The binder covers a largely acidic surface of the glycine cleavage system H protein from Xanthomonas campestris pv. campestris, made up of helices, neighbouring strands and the C-terminal tail. It is a 124-residue nanobody that touches this target with all three CDR loops.

Target sequence: MSEIPGDLKFLKSHEWARVEGNGRVTVGISDHAQGLLGDLVYVELPAVGDTVQAGNGAAVVESVKAASDVYSPVTGTVVEVNASLSDKPETINEDAYGEGWIFVVEIDDKEQLNELLAPDDYAELLEDDAH

Starting nanobody: QVQLVETGGGLVQPGGSLRLSCAASGFKFRLIDMGWARQVPGKGLEWVSYISDRGNTEYQSSVKGRFTISRDNAKSTVYLQMNSLKPEDTAVYYCARPIYRLIPLRGEEPKFYWGQGTQVTVSS

Folding the sequences together gives this model.
Amino acid sequence: MSEIPGDLKFLKSHEWARVEGNGRVTVGISDHAQGLLGDLVYVELPAVGDTVQAGNGAAVVESVKAASDVYSPVTGTVVEVNASLSDKPETINEDAYGEGWIFVVEIDDKEQLNELLAPDDYAELLEDDAH
Amino acid sequence: QVQLVETGGGLVQPGGSLRLSCAASGFKFRLIDMGWARQVPGKGLEWVSYISDRGNTEYQSSVKGRFTISRDNAKSTVYLQMNSLKPEDTAVYYCARPIYRLIPLRGEEPKFYWGQGTQVTVSS
């Protein structure tokens, strides 16, 4: 099992959120998620300025065996996207929690962060699904 | 092993009430969203109600105001209180636990663990 970063929060659908402290939340998929998808060949990024809603699809990732929505953990406005993923989607496989970030959302309401899973709860969820 | 066991069904007159229970085991219940669905003969399954791990609830419009979903994490049990029952509520009611996909696979429908169901019959 790869280490679960202690500074992130998670959706049950395996997106992560990093709270940047300036009203912005960086979003990606967990190392567990990229492992299940396999080598990624395509990422559909949202547009800067798009509104996203918590729990709804905001981006798409595609491997040779699967394609999946990337759900936003928070409601807000997309302010940044990782444009390099258009050329090198495999960055997500190589560094899911770092350079593999996908988009950044600016949020108004910090209370929505309380709905996200803490790292220890996410780790417990992974163990239940493994059985 | 995930197990879901429904109880509390039966025969009731229109306007009556029933309380369904679903005893859950084999997983960390407090982390998991739960729901109820029903199968009317000759139709597919339809959602009835949903409760998140945080206690947030949602209801199908035809049951809202009449049905109440609740959970007791200490007992690993989800409940459905059904009031003002109508003949159209007659169905087999299933407790449901989602299988959280890490990322949904292309074209794949959401999957659930289901109980064996409990019959609710609303008839004069």

Numbering is sequential along each chain and follows no antibody scheme. All structures and outcomes are computed, and none has been checked by experiment. Each round mutates the nanobody and is compared with the reference, the best design so far, which is initially the starting sequence.

## Round 1: P104L

In CDR3, P104 rests against target Y71 and hydrogen-bonds through its backbone to target S68. With P104L, binding is expected to stay about level with the reference, and the mutation is not kept. Leucine only grazes Y71 and the S68 bond disappears, but binder I103 gains contact with target E15 and D69, which may compensate.

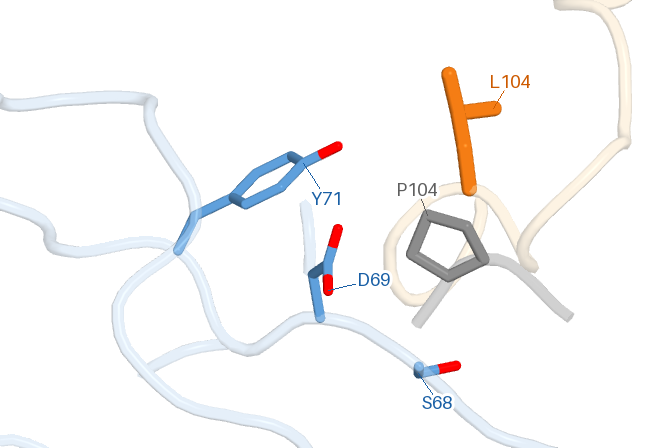
P104L beside target S68, D69 and Y71, with the old side chain in gray, the new one in orange and target residues in blue. In every panel, a dashed line is a polar contact in that particular model; the description keeps to bonds found in a majority of the models.

## Round 2: R54G/L102P

R54 in CDR2 contacts target E115 and hydrogen-bonds to the backbone on either side of it, while L102 lies against target H14, H32 and L36. R54G/L102P likely disfavors complex formation slightly and is dropped. The model cannot place this variant reliably. Losing the arginine contacts or constraining CDR3 with proline could each contribute.

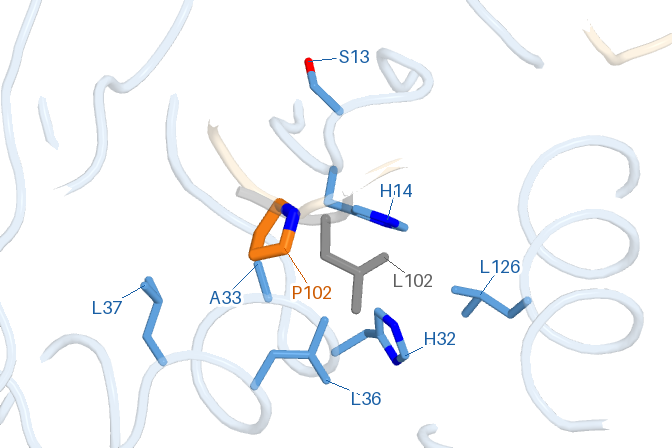
L102P with nearby target residues, including H14, H32 and L36.

## Round 3: L31E/Y100E/I103K

L31 touches target D121, Y100 touches target K12, and I103 sits against target A33 and S68. If the binder undergoes L31E/Y100E/I103K, the complex is predicted to form less readily, so the reference stands. No dependable structure emerges. Charging these packing positions may carry a desolvation cost, and E31 may be repelled by target D121.

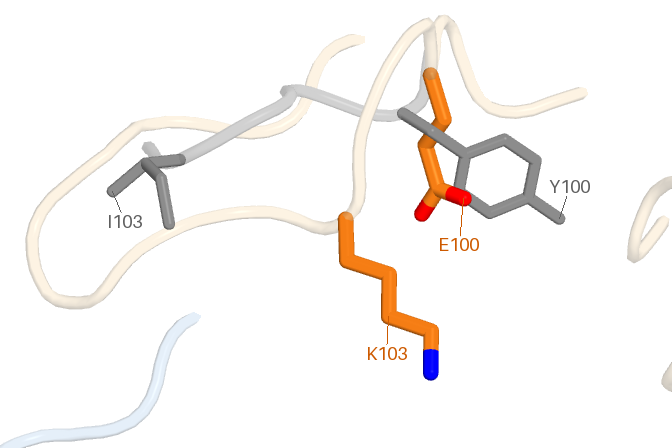
I103K and Y100E, with the old binder laid onto the new pose and no target residue close enough to draw.

## Round 4: L102Q/I103Q

L102 and I103 make nonpolar contacts with the target patch around H32, A33 and L36. In the L102Q/I103Q variant, predicted recognition of the target roughly equals that of the reference, which is retained. Q102 hydrogen-bonds to target S68 and the backbone of target S13, whereas Q103 only skims the surface. New polar contacts appear to offset the lost packing.

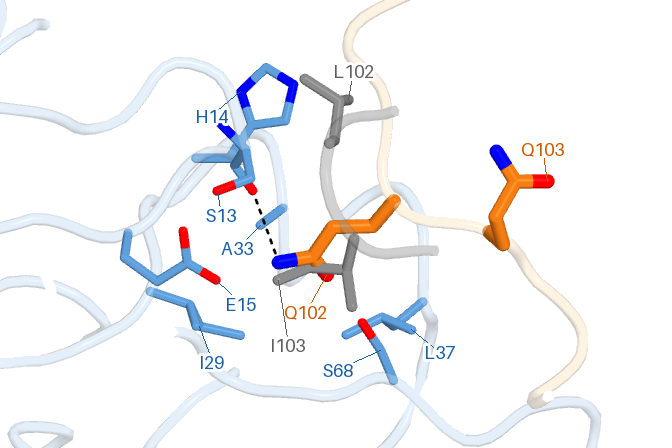
L102Q/I103Q among target residues including S13, H14, A33 and S68.

## Round 5: D33W

D33 in CDR1 forms a salt bridge with target K12. Once D33W is introduced, binding is expected to decrease, and the mutation is discarded. The variant's position on the target is uncertain, but this lone change suggests that the charge pair matters, that tryptophan is too bulky here, or both.

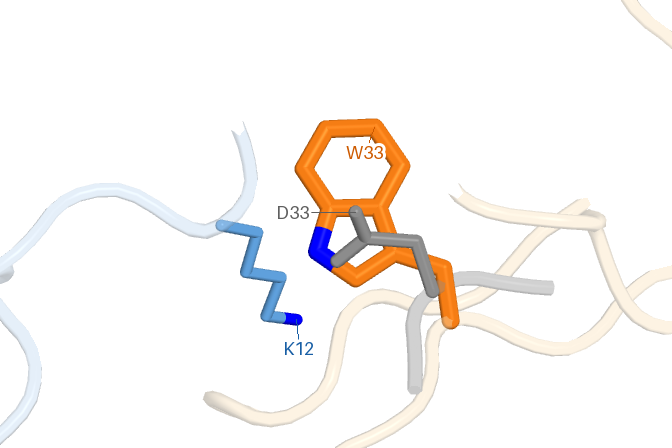
D33W next to target K12.

## Round 6: R54G/R106S

R54 hydrogen-bonds to the backbone of target N114 and L116, and R106 pairs backbone to backbone with target A67. R54G/R106S likely disfavors complex formation and is not adopted. The new contacts cannot be read with confidence. Removing two arginines plausibly weakens attraction to the acidic target, although neither mutation is tested alone.

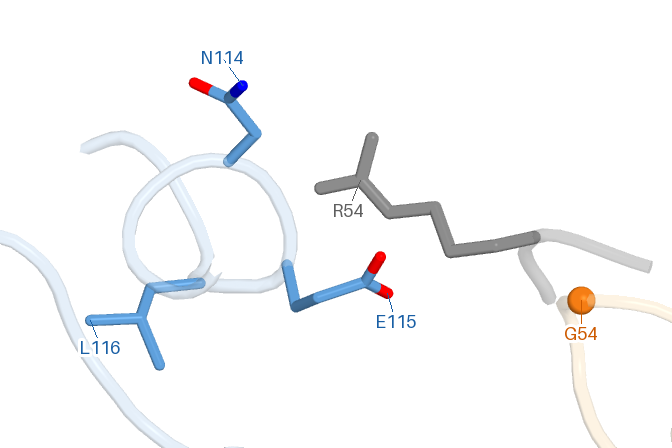
R54G beside target N114, E115 and L116.

## Round 7: F27K/R30Y/Y100Q

F27 brushes target D128, R30 forms salt bridges with target D121 and E124, and Y100 leans on target K12. In the F27K/R30Y/Y100Q variant, modelled recognition is poorer, and the reference is unchanged. No clear binding geometry results. Loss of the R30 charge or the Y100 ring could be responsible, but the effects cannot be separated.

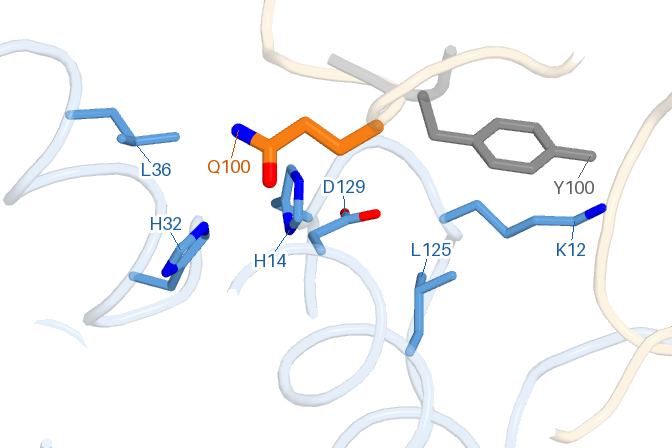
Y100Q with target residues including K12, H14, L125 and D129.

## Round 8: L102Q/I103N

L102 contacts target H14, H32 and L36, and I103 contacts target A33 and S68. With L102Q/I103N, binding is expected to remain about the same, and the pair is not carried forward. The arrangement of the complex is unresolved, but the outcome echoes round 4 and suggests that the starting loop tolerates neutral polar residues here.

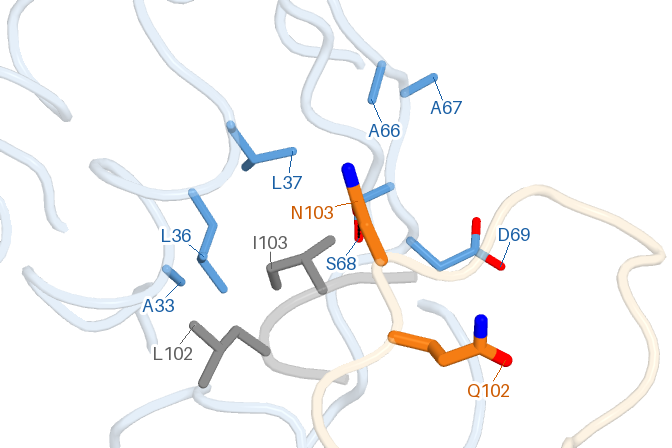
L102Q/I103N near target residues including A33, L36, L37 and S68.

## Round 9: R30K/P104V

R30 pairs with target D121 and E124, while P104 meets target S68 and Y71. R30K/P104V likely disfavors complex formation and is set aside. There is no trustworthy structure to inspect. Lysine keeps the charge but may span neighbouring carboxylates less well than arginine's broad guanidinium group, though a cost from valine cannot be excluded.

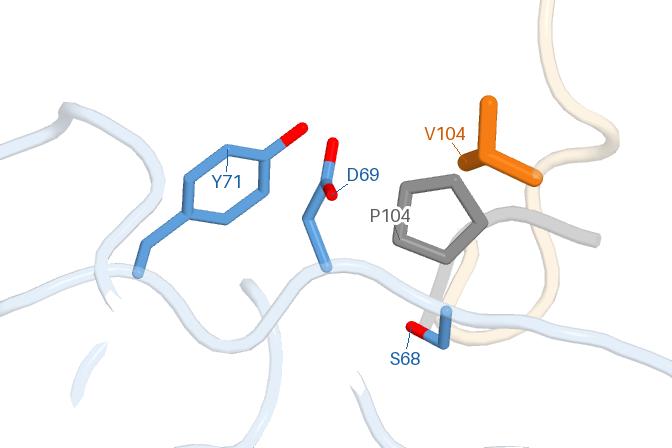
P104V beside target S68, D69 and Y71.

## Round 10: L102T/P104V/L105W

L102 sits against target H14, H32 and L36, P104 against target Y71, and L105 just reaches target A66 and A67. After L102T/P104V/L105W, the complex is predicted to form about as readily, so the reference stays. The binder's placement is ambiguous. Tolerance of P104V here hints that R30K is the costlier change in round 9, unless the accompanying mutations compensate.

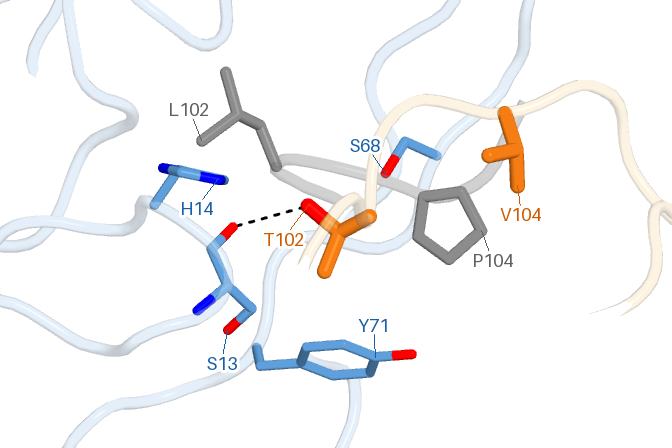
L102T and P104V with target S13, H14, S68 and Y71, the old binder laid onto the new pose.

## Round 11: I99N/L102S/P104F

I99 has no lasting target contact, L102 touches target H14, H32 and L36, and P104 touches target S68 and Y71. In the I99N/L102S/P104F variant, predicted recognition is greatly improved, and it becomes the reference.

The binder shifts on the target. F104 keeps the backbone bond to S68 and nestles among target H14, I29, A33, L36 and L37. N99 hydrogen-bonds to the backbone of target D129, while S102 makes no steady contact. A smaller residue at 102 may make room for the aromatic ring, but no single mutation can be credited.

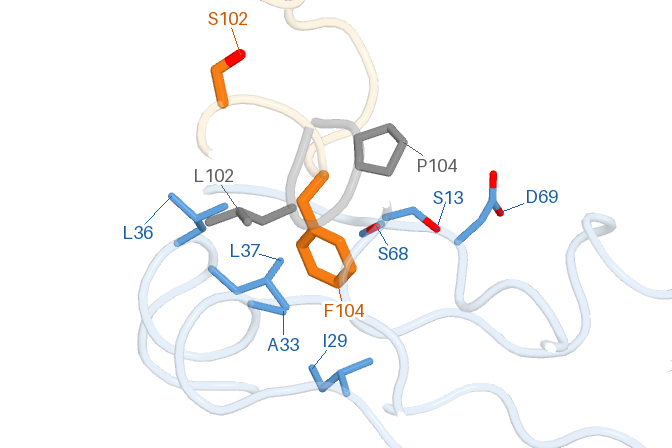
P104F and L102S among target residues including I29, A33, L36, L37 and S68.

## Round 12: R101V

R101 lies along target H32, D129 and A130, with hydrogen bonds to H32 and the backbone of target L126. Once R101V is introduced, binding is expected to stay level with the new reference, and arginine is retained. Valine's backbone bonds to target H32 and D129, and its preserved main-chain role may explain the tolerance. Binder F104 loses some packing as I103 gains some.

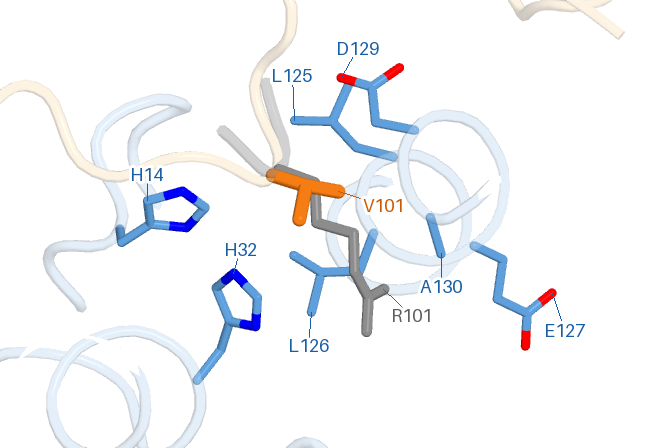
R101V with target residues including H32, L126 and D129.

## Round 13: R101L

The same arginine, lying between target H32 and the tail, now becomes leucine. R101L is predicted to disfavor complex formation, though with some doubt, and is not kept. Leucine makes nearly the same contacts as valine, and binder F104 again loses packing, so the contacts do not explain the difference.

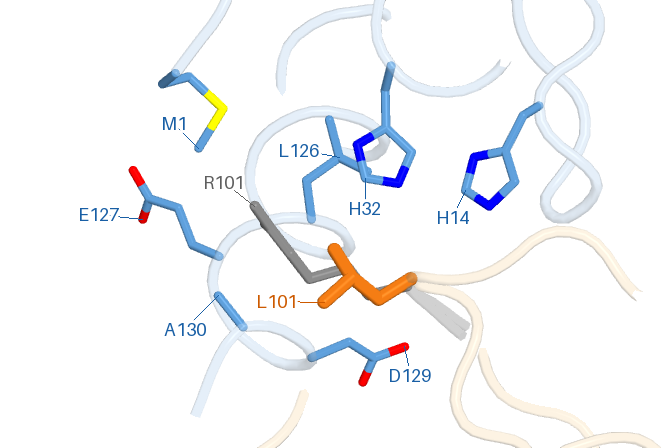
R101L with target residues including H32, L126, D129 and A130.

## Round 14: I32V/R54N/L105E

Binder I32 grazes target L125, R54 forms a salt bridge with target E115, and L105 rests on target L36, L37 and A66. With I32V/R54N/L105E, the modelled complex probably forms less readily, and the reference holds. N54 scarcely reaches E115, and E105 keeps only A66. The lost salt bridge and a carboxylate near the target's leucines are both plausible causes.

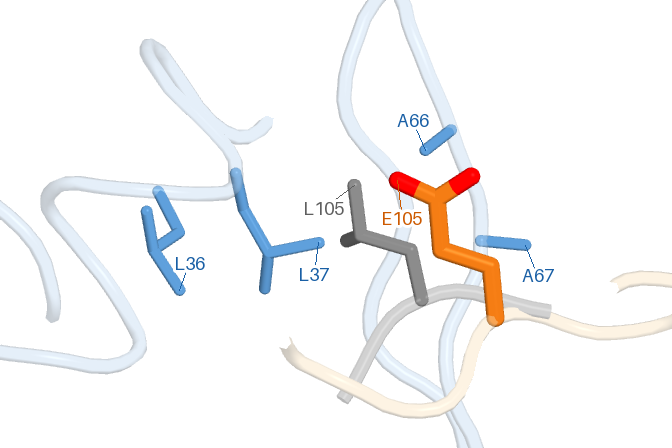
L105E beside target L36, L37, A66 and A67.

## Round 15: F27K/F112Y

F27 makes only glancing contact with target D128, and F112 has no stable target partner. In the F27K/F112Y variant, predicted recognition is improved, and both mutations enter the reference.

Neither new side chain steadily touches the target, yet the binder shifts again. Its R30 and L31 engage target E124, and K28 moves from target D121 to L125, while F104 gives up target H14 and A33. The benefit seems indirect, perhaps arising from added positive charge or a reseated CDR1.

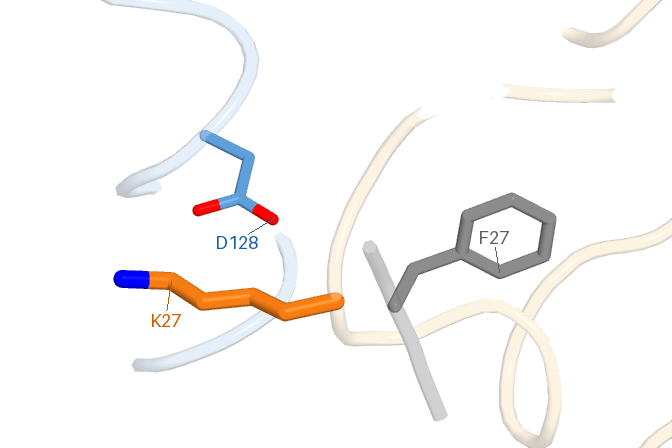
F27K near target D128.

## Round 16: N99L/S102P

In this reference, N99 lightly touches target D129, and the backbone of S102 hydrogen-bonds to target H14. With N99L/S102P, binding is expected to fall sharply, and the pair is rejected. The model finds no well-defined complex. Proline lacks an amide hydrogen and restricts the backbone, so it may disrupt the H14 bond, while leucine may suit the acidic tail poorly.

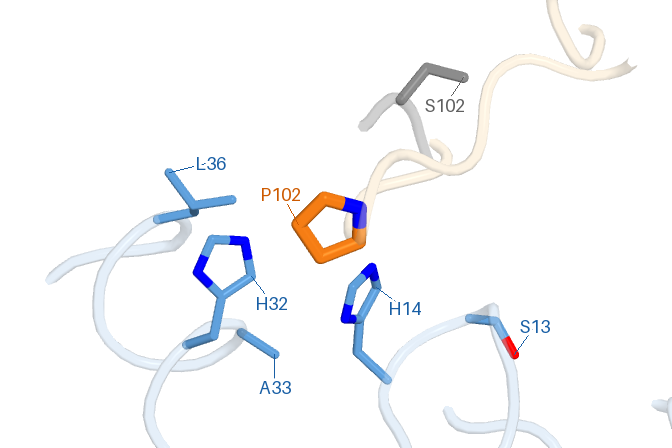
S102P near target residues including H14 and H32, with the old binder laid onto the new pose.

## Round 17: S52T

S52 in CDR2 makes no persistent contact with the target. S52T likely leaves complex formation unaffected and is not retained. Threonine also stays clear of the target, which probably explains the tolerance. Contacts gained elsewhere, from R101 to target D128 and from F104 to target Y71, bring no evident advantage.

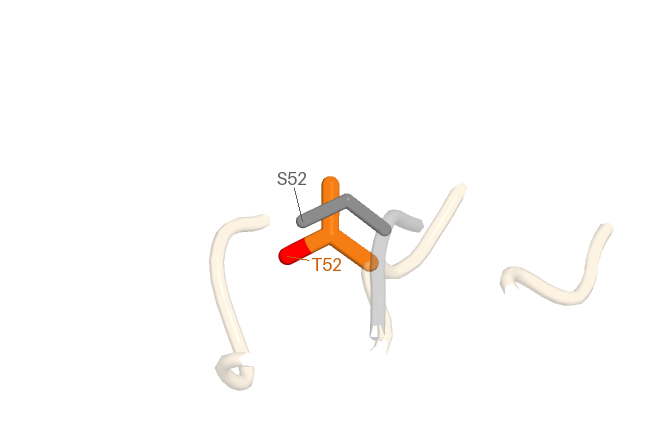
S52T, with no target residue close enough to draw.

## Round 18: E58D/R101L/I103G

E58 has no regular target contact, R101 bonds to target H32 and L126, and I103 now lies against target A33, L36 and L37. If the binder undergoes E58D/R101L/I103G, the complex is predicted to form less readily, and the reference remains. D58 and G103 make no steady contact, and L101 packs without arginine's hydrogen bonds. Uncovering the hydrophobic patch is a plausible cost, although round 13 suggests that leucine may contribute.

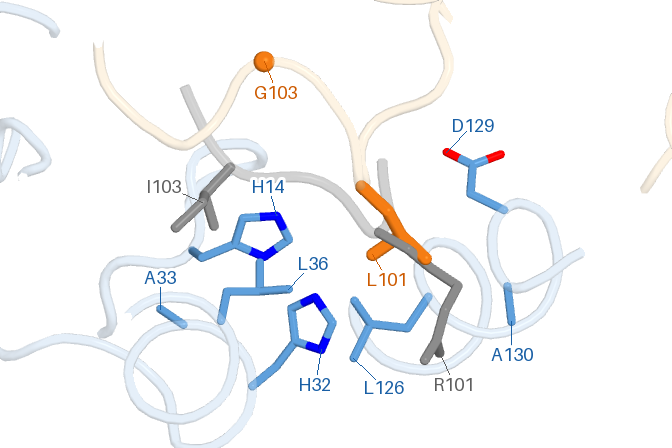
R101L and I103G with target residues including H32, A33, L36 and L126.

## Round 19: R101G

R101 contacts target L126 and hydrogen-bonds through its own backbone to target H32. In the R101G variant, predicted recognition is improved, and the mutation is kept. Glycine preserves the H32 bond, while binder N99 and Y113 gain hydrogen bonds to the backbone of target A130. Since valine and leucine bring no gain in an earlier reference, removing the side chain entirely may be what lets the target's tail settle against the binder.

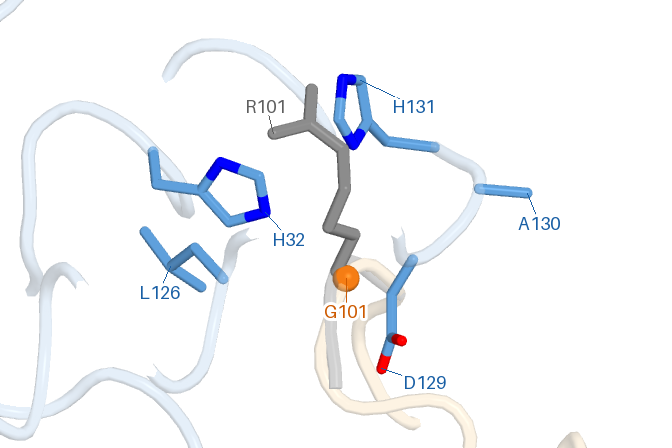
R101G with target H32, L126, D129, A130 and H131.

## What the predictions favor

The best design carries F27K/I99N/R101G/L102S/P104F/F112Y, from rounds 11, 15 and 19, and is predicted to bind far better than the starting nanobody.

Final sequence: QVQLVETGGGLVQPGGSLRLSCAASGKKFRLIDMGWARQVPGKGLEWVSYISDRGNTEYQSSVKGRFTISRDNAKSTVYLQMNSLKPEDTAVYYCARPNYGSIFLRGEEPKYYWGQGTQVTVSS

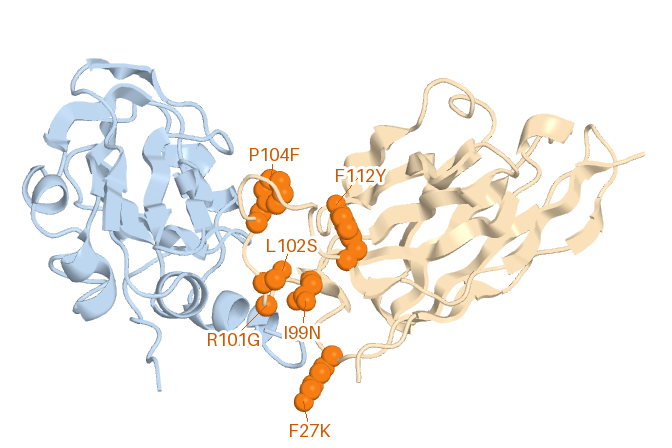
The whole final complex, with the target in pale blue, the binder in pale orange and side chains that differ from the start as orange spheres.

The predictions favor basic side chains facing the target's acidic C-terminal region. Binder R30 pairs with target D121 and E124, R54 with target E115, and K28 and R97 with target D129. Target K12 calls for the opposite charge, supplied by binder D33 and D53. Between these charge pairs, binder L31 and Y100 provide aliphatic and aromatic packing against target L125.

In CDR3, the favored pattern is a polar N99 by the target's tail, small residues at 101 and 102, and hydrophobic ones from 103 to 105. Much of this contact runs through the binder's backbone, with Y100 and S102 bonding to target H14, G101 to target H32, F104 to target S68 and R106 to target A67. Although F104 arrives with the largest gain, it is I103 that finally covers target A33, L36 and L37.

Designs are predicted to fare worse when they replace binder D33 with tryptophan or include changes to R30, R54 or Y100. The same holds for those with proline at 102, lysine or glycine at 103 and, less certainly, leucine at 101 or glutamate at 105. Apart from D33W and R101L, these cautions come from combined mutations, so they mark risks without establishing individual causes.